User: The target is Coenzyme Q-binding protein COQ10 START domain-containing protein, from Actinomycetota.

Target sequence: MTAILCSPRPRYASRMPVLSKTVEVTADAASIMAIVADIERYPEWNEGVKGAWVLARYDDGRPSQVRLDTAVQGIEGTYIHAVYYPGENQIQTVMQQGELFAKQEQLFSVVATGAASLLTVDMDVQVTMPVPEPMVKMLLNNVLEHLAENLKQRAEQLAAS

Starting minibinder: SEIVRKLRRMLEIMEQLYEIFEEKGKKMHGAGGDKLAEYADMKEYLEEVIELIKEQLAEEEAADAAAQAANQ

Predicted structure:
């Protein structure tokens, strides 16, 4: 590997804080969590996901390992994620395998607020590409916003039918 | 080779990023000077990295070709 592939320039090292987006969703928490857990249907609503497969399940039937084929602004990737359920209305994914990232973690959290819910999506990402942190942050904020909006629209559409 | 494949993939992604941010820069009329300078710095950095990747890729492709010729 060349120096450029192993050592990004110090001025623009790709190290980022956790990014977060919260949206109000007119649907109950259980409905939102059901959409998040139904990983095989992600290509139906998540713009960035072109293919999704459950590779393994816990004894209770919930997904434990998944494959996602992604395409974000034309940038394609294939990722294997572990899936965890740290709380009743929380689902976490942790990348086990994939290019472009040293770390890719997401957490979906939902809090019921009466007739609606607050959905929070957190992303904790570290890239392996020699890309300035501000560029990575800008692209990932865009991904996070679209993910939260896509999930909101899916949940509200299903609730209205 | 594996190295060549990885360098081609990296080059493809870096060029896509450059194009994305070139388009965004064209839409930054009236922006503050510090913000505009920051975008220009990032684009210049990407230009430098892209050139280095192209140079390394050419070197690795030449090495692959030399190894192939030596095996014939």
């Amino acid at each position: 590997m060349t120096a450029i592939l192993c050592s990004p320039r110090p001025r623009y090292a790709s190290r980022m804080p956790v990014l977060s987006k919260t949206v109000e969703v007119t649907a109950d928490a259980a409905s939102i969590m059901a959409i998040v857990a139904d990983i095989e249907r992600y290509p139906e609503w998540n713009e960035g996901v072109k293919g999704a497969w459950v590779l393994a399940r816990y004894d209770d039937g919930r997904p434990s390992q998944v494959r996602l084929d992604t395409a974000v602004q034309g940038i394609e990737g294939t990722y294997i994620h572990a899936v965890y359920y740290p709380g009743e209305n929380q689902i976490q994914t942790v990348m086990q395998q994939g290019e472009l990232f040293a770390k890719q973690e997401q957490l979906f959290s939902v809090v019921a607020t009466g007739a609606a819910s607050l959905l929070t999506v957190d992303m904790d990402v570290q890239v392996t590409m020699p890309v300035p942190e501000p560029m990575v942050k800008m692209l990932l904020n865009n991904v996070l916003e679209h993910l939260a909006e896509n999930l909101k629209q899916r949940a509200e559409q299903l609730a209205a039918s | 080779s594996e190295i060549v494949r990885k360098l081609r993939r990296m080059l493809e992604i870096m060029e896509q990023l450059y194009e994305i941010f070139e388009e965004k820069g064209k839409k930054m009329h009236g922006a503050g000077g510090d913000k505009l300078a920051e975008y220009a710095d990032m684009k210049e950095y990407l230009e430098e990295v892209i050139e280095l990747i192209k140079e390394q890729l050419a070197e690795e492709e030449a090495a692959d070709a030399a190894a192939q010729a030596a095996n014939q």

All structures and binding outcomes here come from computation, not measurement. What do the binder mutations I13->V and A58->P do?

Advisor: Predicted binding is essentially unchanged, so the start remains the running best. The smaller V13 keeps isoleucine's contacts with target L100 and M129 and adds I75. Position 58 makes no lasting contact either way.

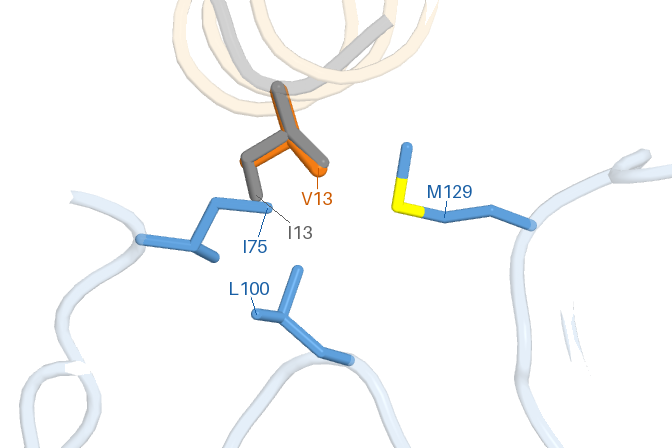
I13->V beside target I75, L100 and M129, with the old side chain gray, the new one orange and target residues blue. In every panel, a dashed line is a polar contact in that particular model; only those that persist from model to model count as bonds in the text.

User: What about L17->Y with Y45->V?

Advisor: This variant ranks far lower. Binder L17 rests against target I75 and V131, and binder Y45 against target R9, Y12 and P132. The variant cannot be placed reliably, so crowding at 17 and lost coverage at 45 are only possible explanations.

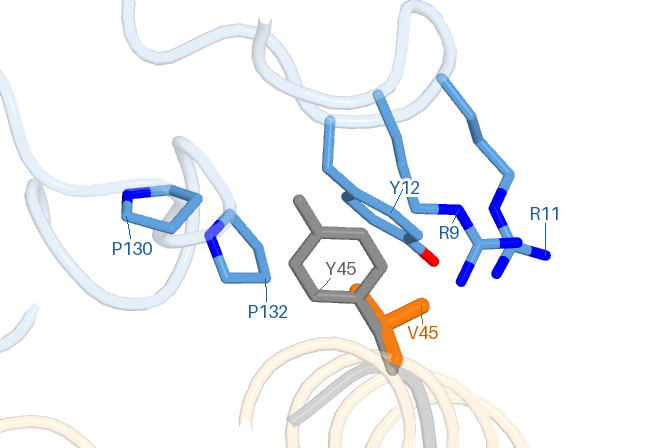
Y45->V laid onto the earlier design's pose, near target R9, Y12 and P132.

User: And M42->V with Y45->L?

Advisor: Predicted binding is greatly reduced, again with no dependable pose. Binder M42 covers target P132, P134 and M135. Shrinking it along with binder Y45 may leave the second helix too little grip around target P132.

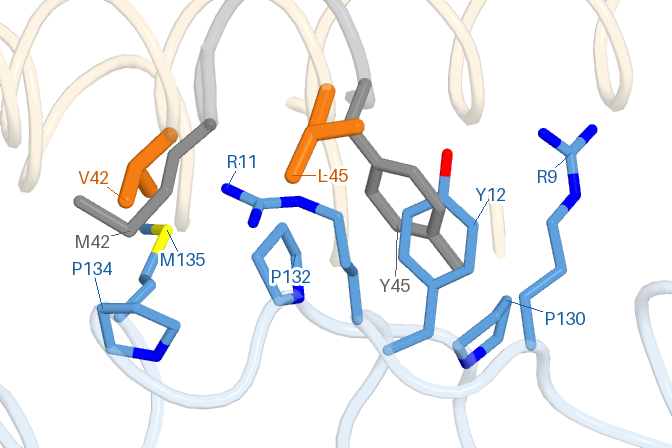
M42->V and Y45->L with target Y12, P132, P134 and M135.

User: How do M14->L and L52->E fare?

Advisor: They outperform the start in silico, giving a new running best. Binder position 52 trades packing against target I4 for a salt bridge to target R9. Position 14 keeps target M129 but loses P130 and V131, while binder L46 gains target P132. The contacts do not settle which mutation helps.

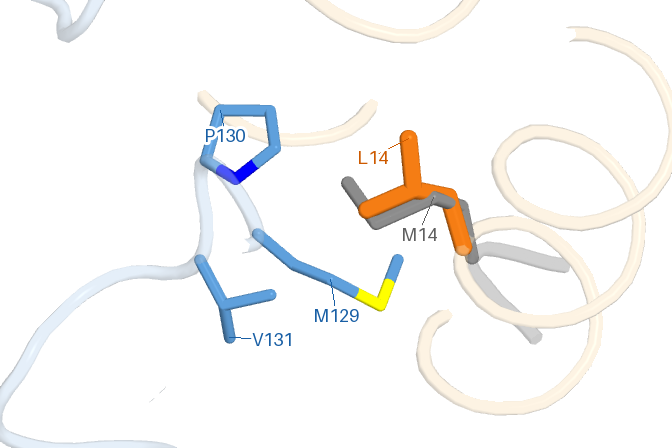
M14->L beside target M129, P130 and V131.

User: What about I13->V with K43->M?

Advisor: This ranks higher, and both mutations carry forward. V13 touches the same target residues as isoleucine, while M43 reaches target M135, where lysine has no stable contact. That nonpolar pairing plausibly helps, though other contacts shift too: binder D41 gains a backbone hydrogen bond to target R11, and binder E52 loses its salt bridge.

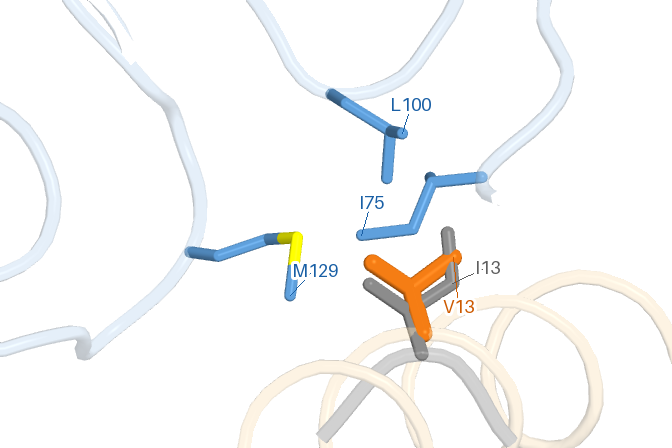
I13->V among target I75, L100 and M129.

User: And D41->Q with Y45->L?

Advisor: The variant underperforms in silico. Q41 loses aspartate's salt bridge and hydrogen bond to target R11. L45 keeps target P132 but lets go of P10 and Y12. Either loss could loosen the modelled hold on this target loop.

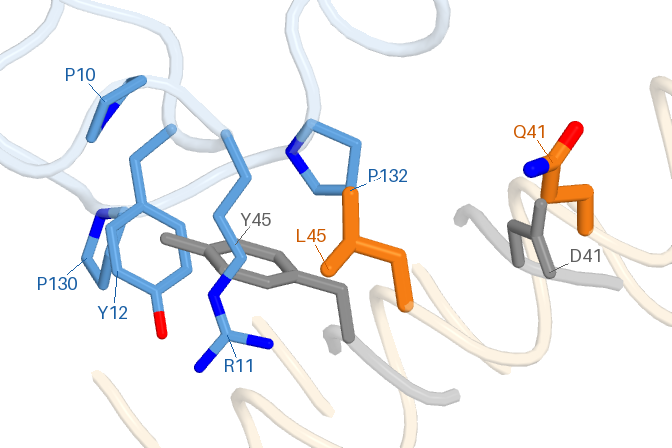
D41->Q and Y45->L near target P10, R11, Y12 and P132.

User: What happens with M10->L and L14->M?

Advisor: Predicted binding is improved, making this the running best. L10 settles against target M129, which methionine only grazes, and the restored M14 regains target P130 and V131. Together they seem to fit this nonpolar loop better. Binder E52 also recovers its salt bridge, and binder Q56 gains a hydrogen bond to target I4's backbone.

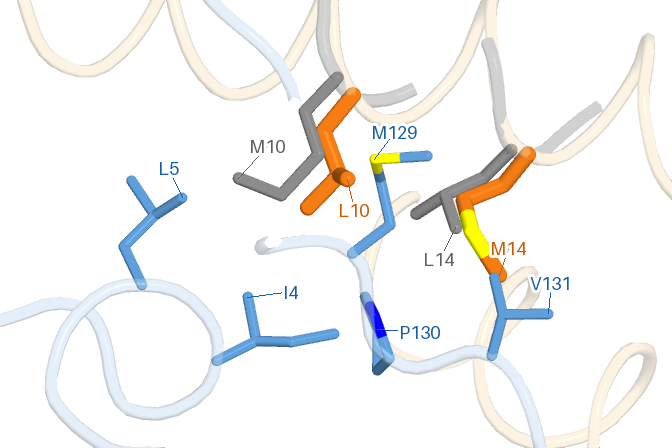
M10->L and L14->M with target M129, P130 and V131.

User: What do Y45->R and Q56->M do?

Advisor: The variant is less likely to bind, by the model. Binder Y45 lies against target R9, R11, Y12 and P132, and binder Q56 against target T2 and I4, but neither replacement holds a contact. Arginine may be unwelcome beside two target arginines, and methionine cannot reproduce glutamine's hydrogen bond.

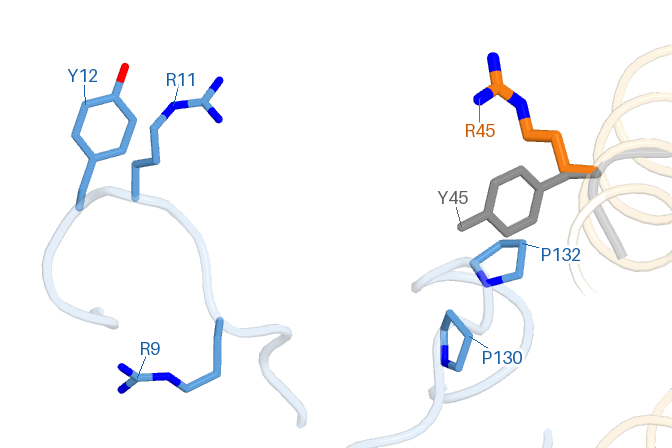
Y45->R near target R9, R11, Y12 and P132.

User: How about Q16->R and A69->E?

Advisor: They rank about level with the running best and are not kept. R16 retains target I75 and adds a hydrogen bond to target Q73's backbone, without evident benefit. Position 69 stays out of the interface.

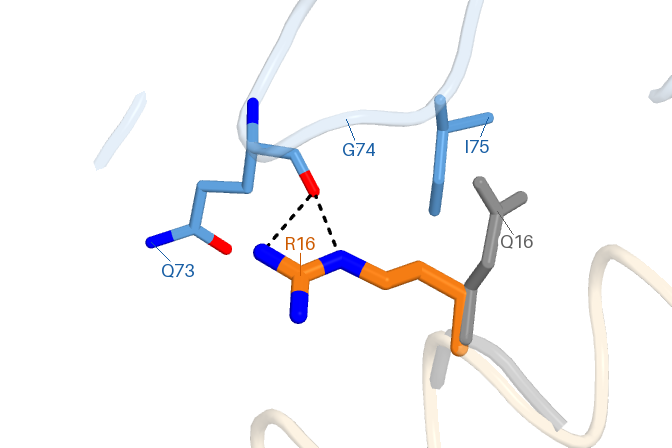
Q16->R beside target Q73, G74 and I75.

User: And Q16->R with Y39->F?

Advisor: Predicted binding is about the same, so neither carries forward. R16 again bonds to target Q73's backbone. Binder position 39 gives up target M138 and only brushes M135, suggesting that tyrosine's contact is dispensable.

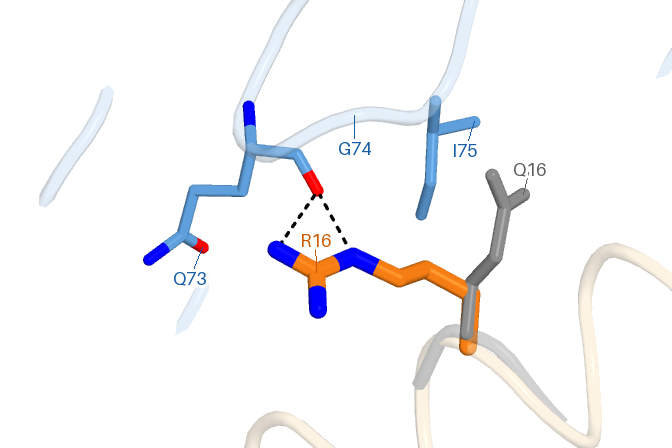
Q16->R with target Q73, G74 and I75.

User: What about E52->W with I53->W?

Advisor: This pair ranks lower. W52 exchanges the salt bridge to target R9 for contact with C6, S7 and P8, while position 53 moves from target I4 to L5 and P130. Binder L7 loses target L5, and binder Q56 its hydrogen bond, so the bulky rings may displace the target's N-terminal segment.

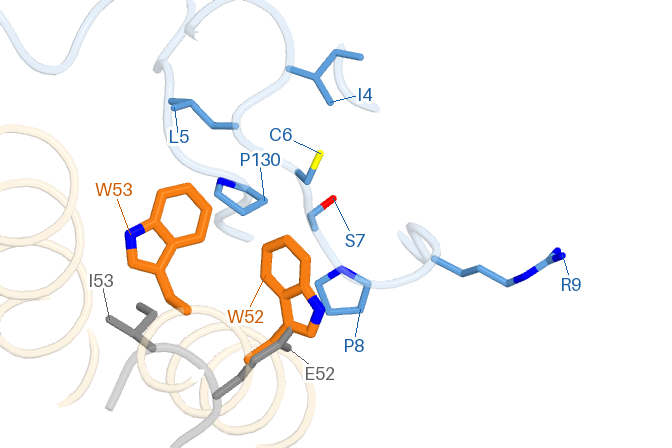
E52->W and I53->W near target I4 through R9 and P130.

User: How do L17->Y and E52->D fare?

Advisor: They underperform by a wide margin in silico. Where leucine touches target I75, Y17 also meets M129, V131 and L139, perhaps forcing a large ring and polar hydroxyl into a snug nonpolar site. The shorter D52 loses target R9, and binder L7 and I53 lose target L5 and I4, respectively.

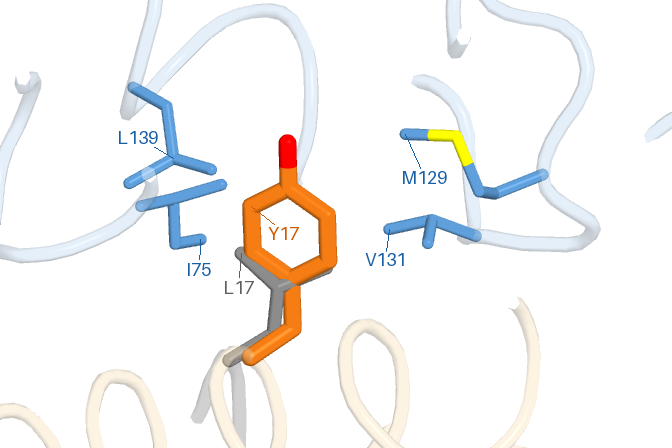
L17->Y among target I75, M129, V131 and L139.

User: And L10->G with L17->E?

Advisor: Predicted binding drops sharply, and no reliable pose emerges. The two leucines cover target M129 and I75, respectively. Glycine removes a side chain and may destabilize the helix, while glutamate would bring a charge to a greasy surface.

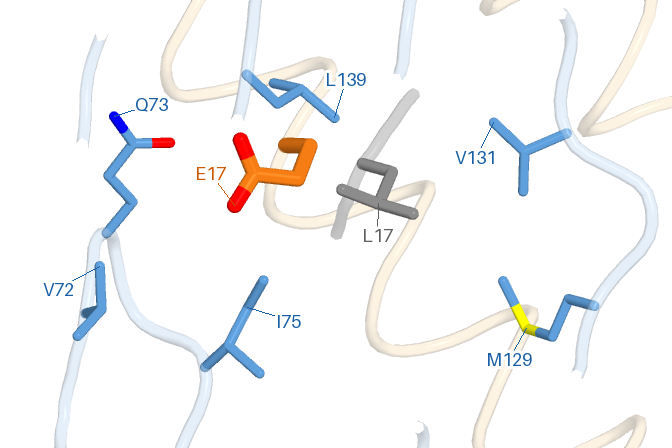
L17->E near target I75, M129, V131 and L139.

User: What happens with Q16->I and K24->F?

Advisor: The ranking hardly moves, and the running best stands. I16 touches target I75, as glutamine does. F24 leans on target M138, which lysine only skims, but binder F21 loses M138, so the changes may offset each other.

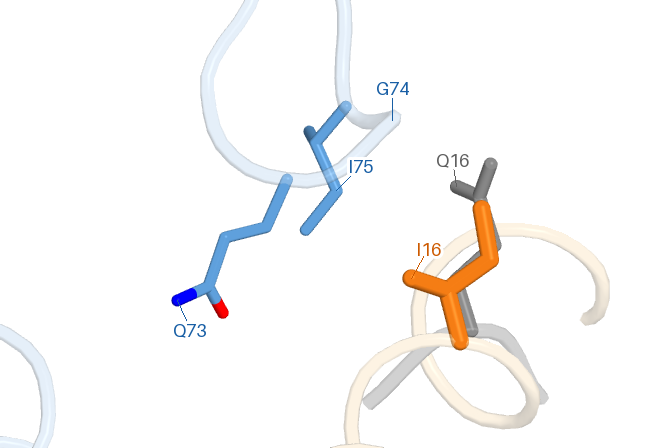
Q16->I beside target Q73, G74 and I75.

User: What about Q16->Y with L46->F?

Advisor: Predicted binding is reduced. Y16 keeps target I75 and adds Q73 and G74, with a backbone hydrogen bond to Q73, while binder I20 loses Q73. F46 adds target V131 to leucine's P132 and M135. The extra contacts do not explain the decline, though crowding is possible.

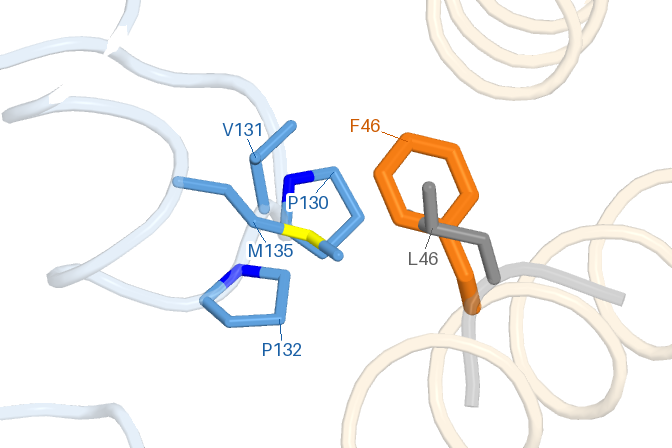
L46->F near target V131, P132 and M135.

User: And F21->Y with Y45->R?

Advisor: By the model, this variant is much less likely to bind. Y21 keeps target M135 and M138 and bonds to M135's backbone, but loses L139. R45 holds only target P132, giving up R9, R11 and Y12. The hydroxyl may suit the nonpolar target helix poorly, compounding the loss of the ring at 45.

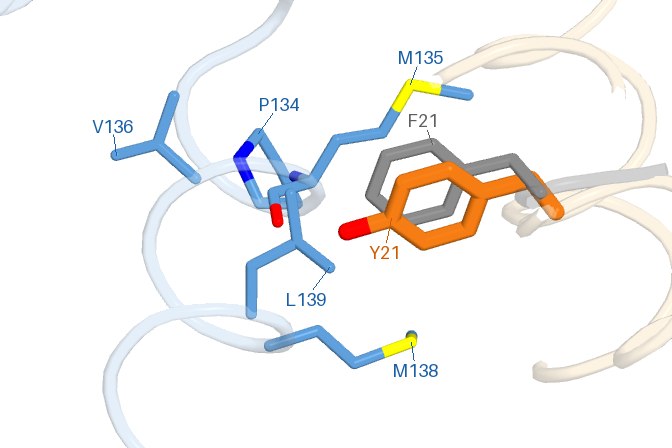
F21->Y beside target M135, M138 and L139.

User: What do L7->A and E52->D do?

Advisor: They roughly match the running best in silico and are not retained. A7 loses target T2 and scarcely reaches L5, while D52 loses the salt bridge to target R9. Those contacts appear optional, which points to tyrosine as the likelier problem in L17->Y with E52->D.

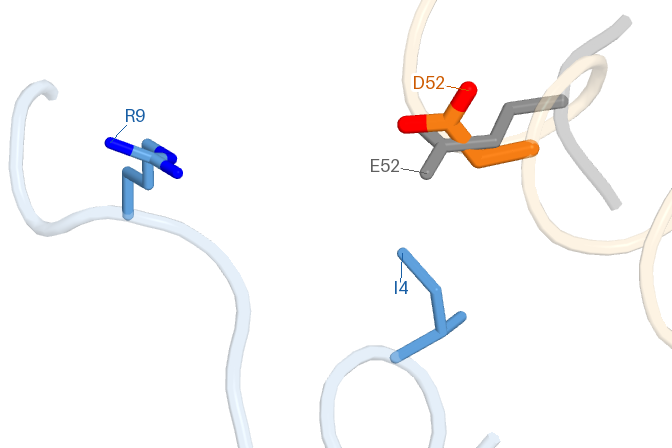
E52->D near target I4 and R9.

User: How about L46->A with I53->E?

Advisor: The variant ranks far lower. A46 keeps target P132 but loses M135, and E53 leaves target I4, just grazing P130. Binder F21, M43 and Y45 also lose contacts, suggesting that removing these nonpolar supports unsettles the wider interface.

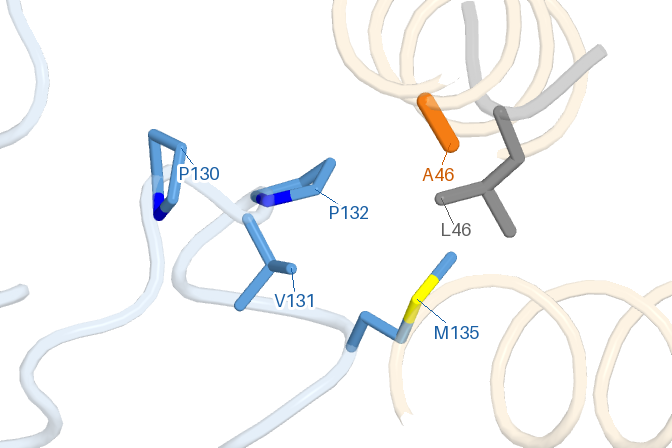
L46->A near target P132 and M135.

User: Which design is best overall, and what does this target want?

Advisor: The best carries M10->L, I13->V, K43->M and L52->E, with M14 restored, and ranks far higher than the start.

Final sequence: SEIVRKLRRLLEVMEQLYEIFEEKGKKMHGAGGDKLAEYADMMEYLEEVIEEIKEQLAEEEAADAAAQAANQ

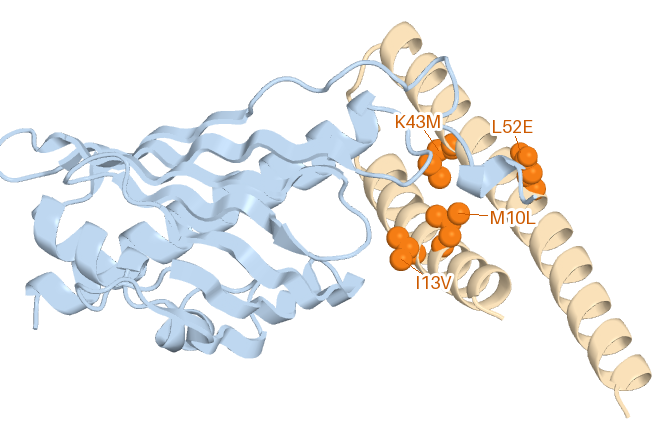
The final complex, with the target pale blue, the binder pale orange and side chains that differ from the start as orange spheres.

The predictions favor a closely fitted nonpolar face across both binder helices. On the first, moderately sized L10, V13, M14 and L17 cover target I75, L100 and M129 through V131, while binder F21 lays its ring against target M135, M138 and L139. On the second, M42, M43 and L46 cover the patch around target P132 and M135, and binder I53 meets target I4. Binder Y45 bridges target P132 and the loop from R9 to Y12, and every variant replacing it ranks lower, although each has a second mutation.

Binder positions 7, 16, 24 and 39 appear more tolerant, and binder E52's salt bridge can be lost. With the caution that all mutations come in pairs, the predictions favor avoiding smaller side chains at 42, 45 and 46, charge at 17, 45 and 53, hydroxyl-bearing rings at 17 and 21, and bulky aromatics at 46, 52 and 53.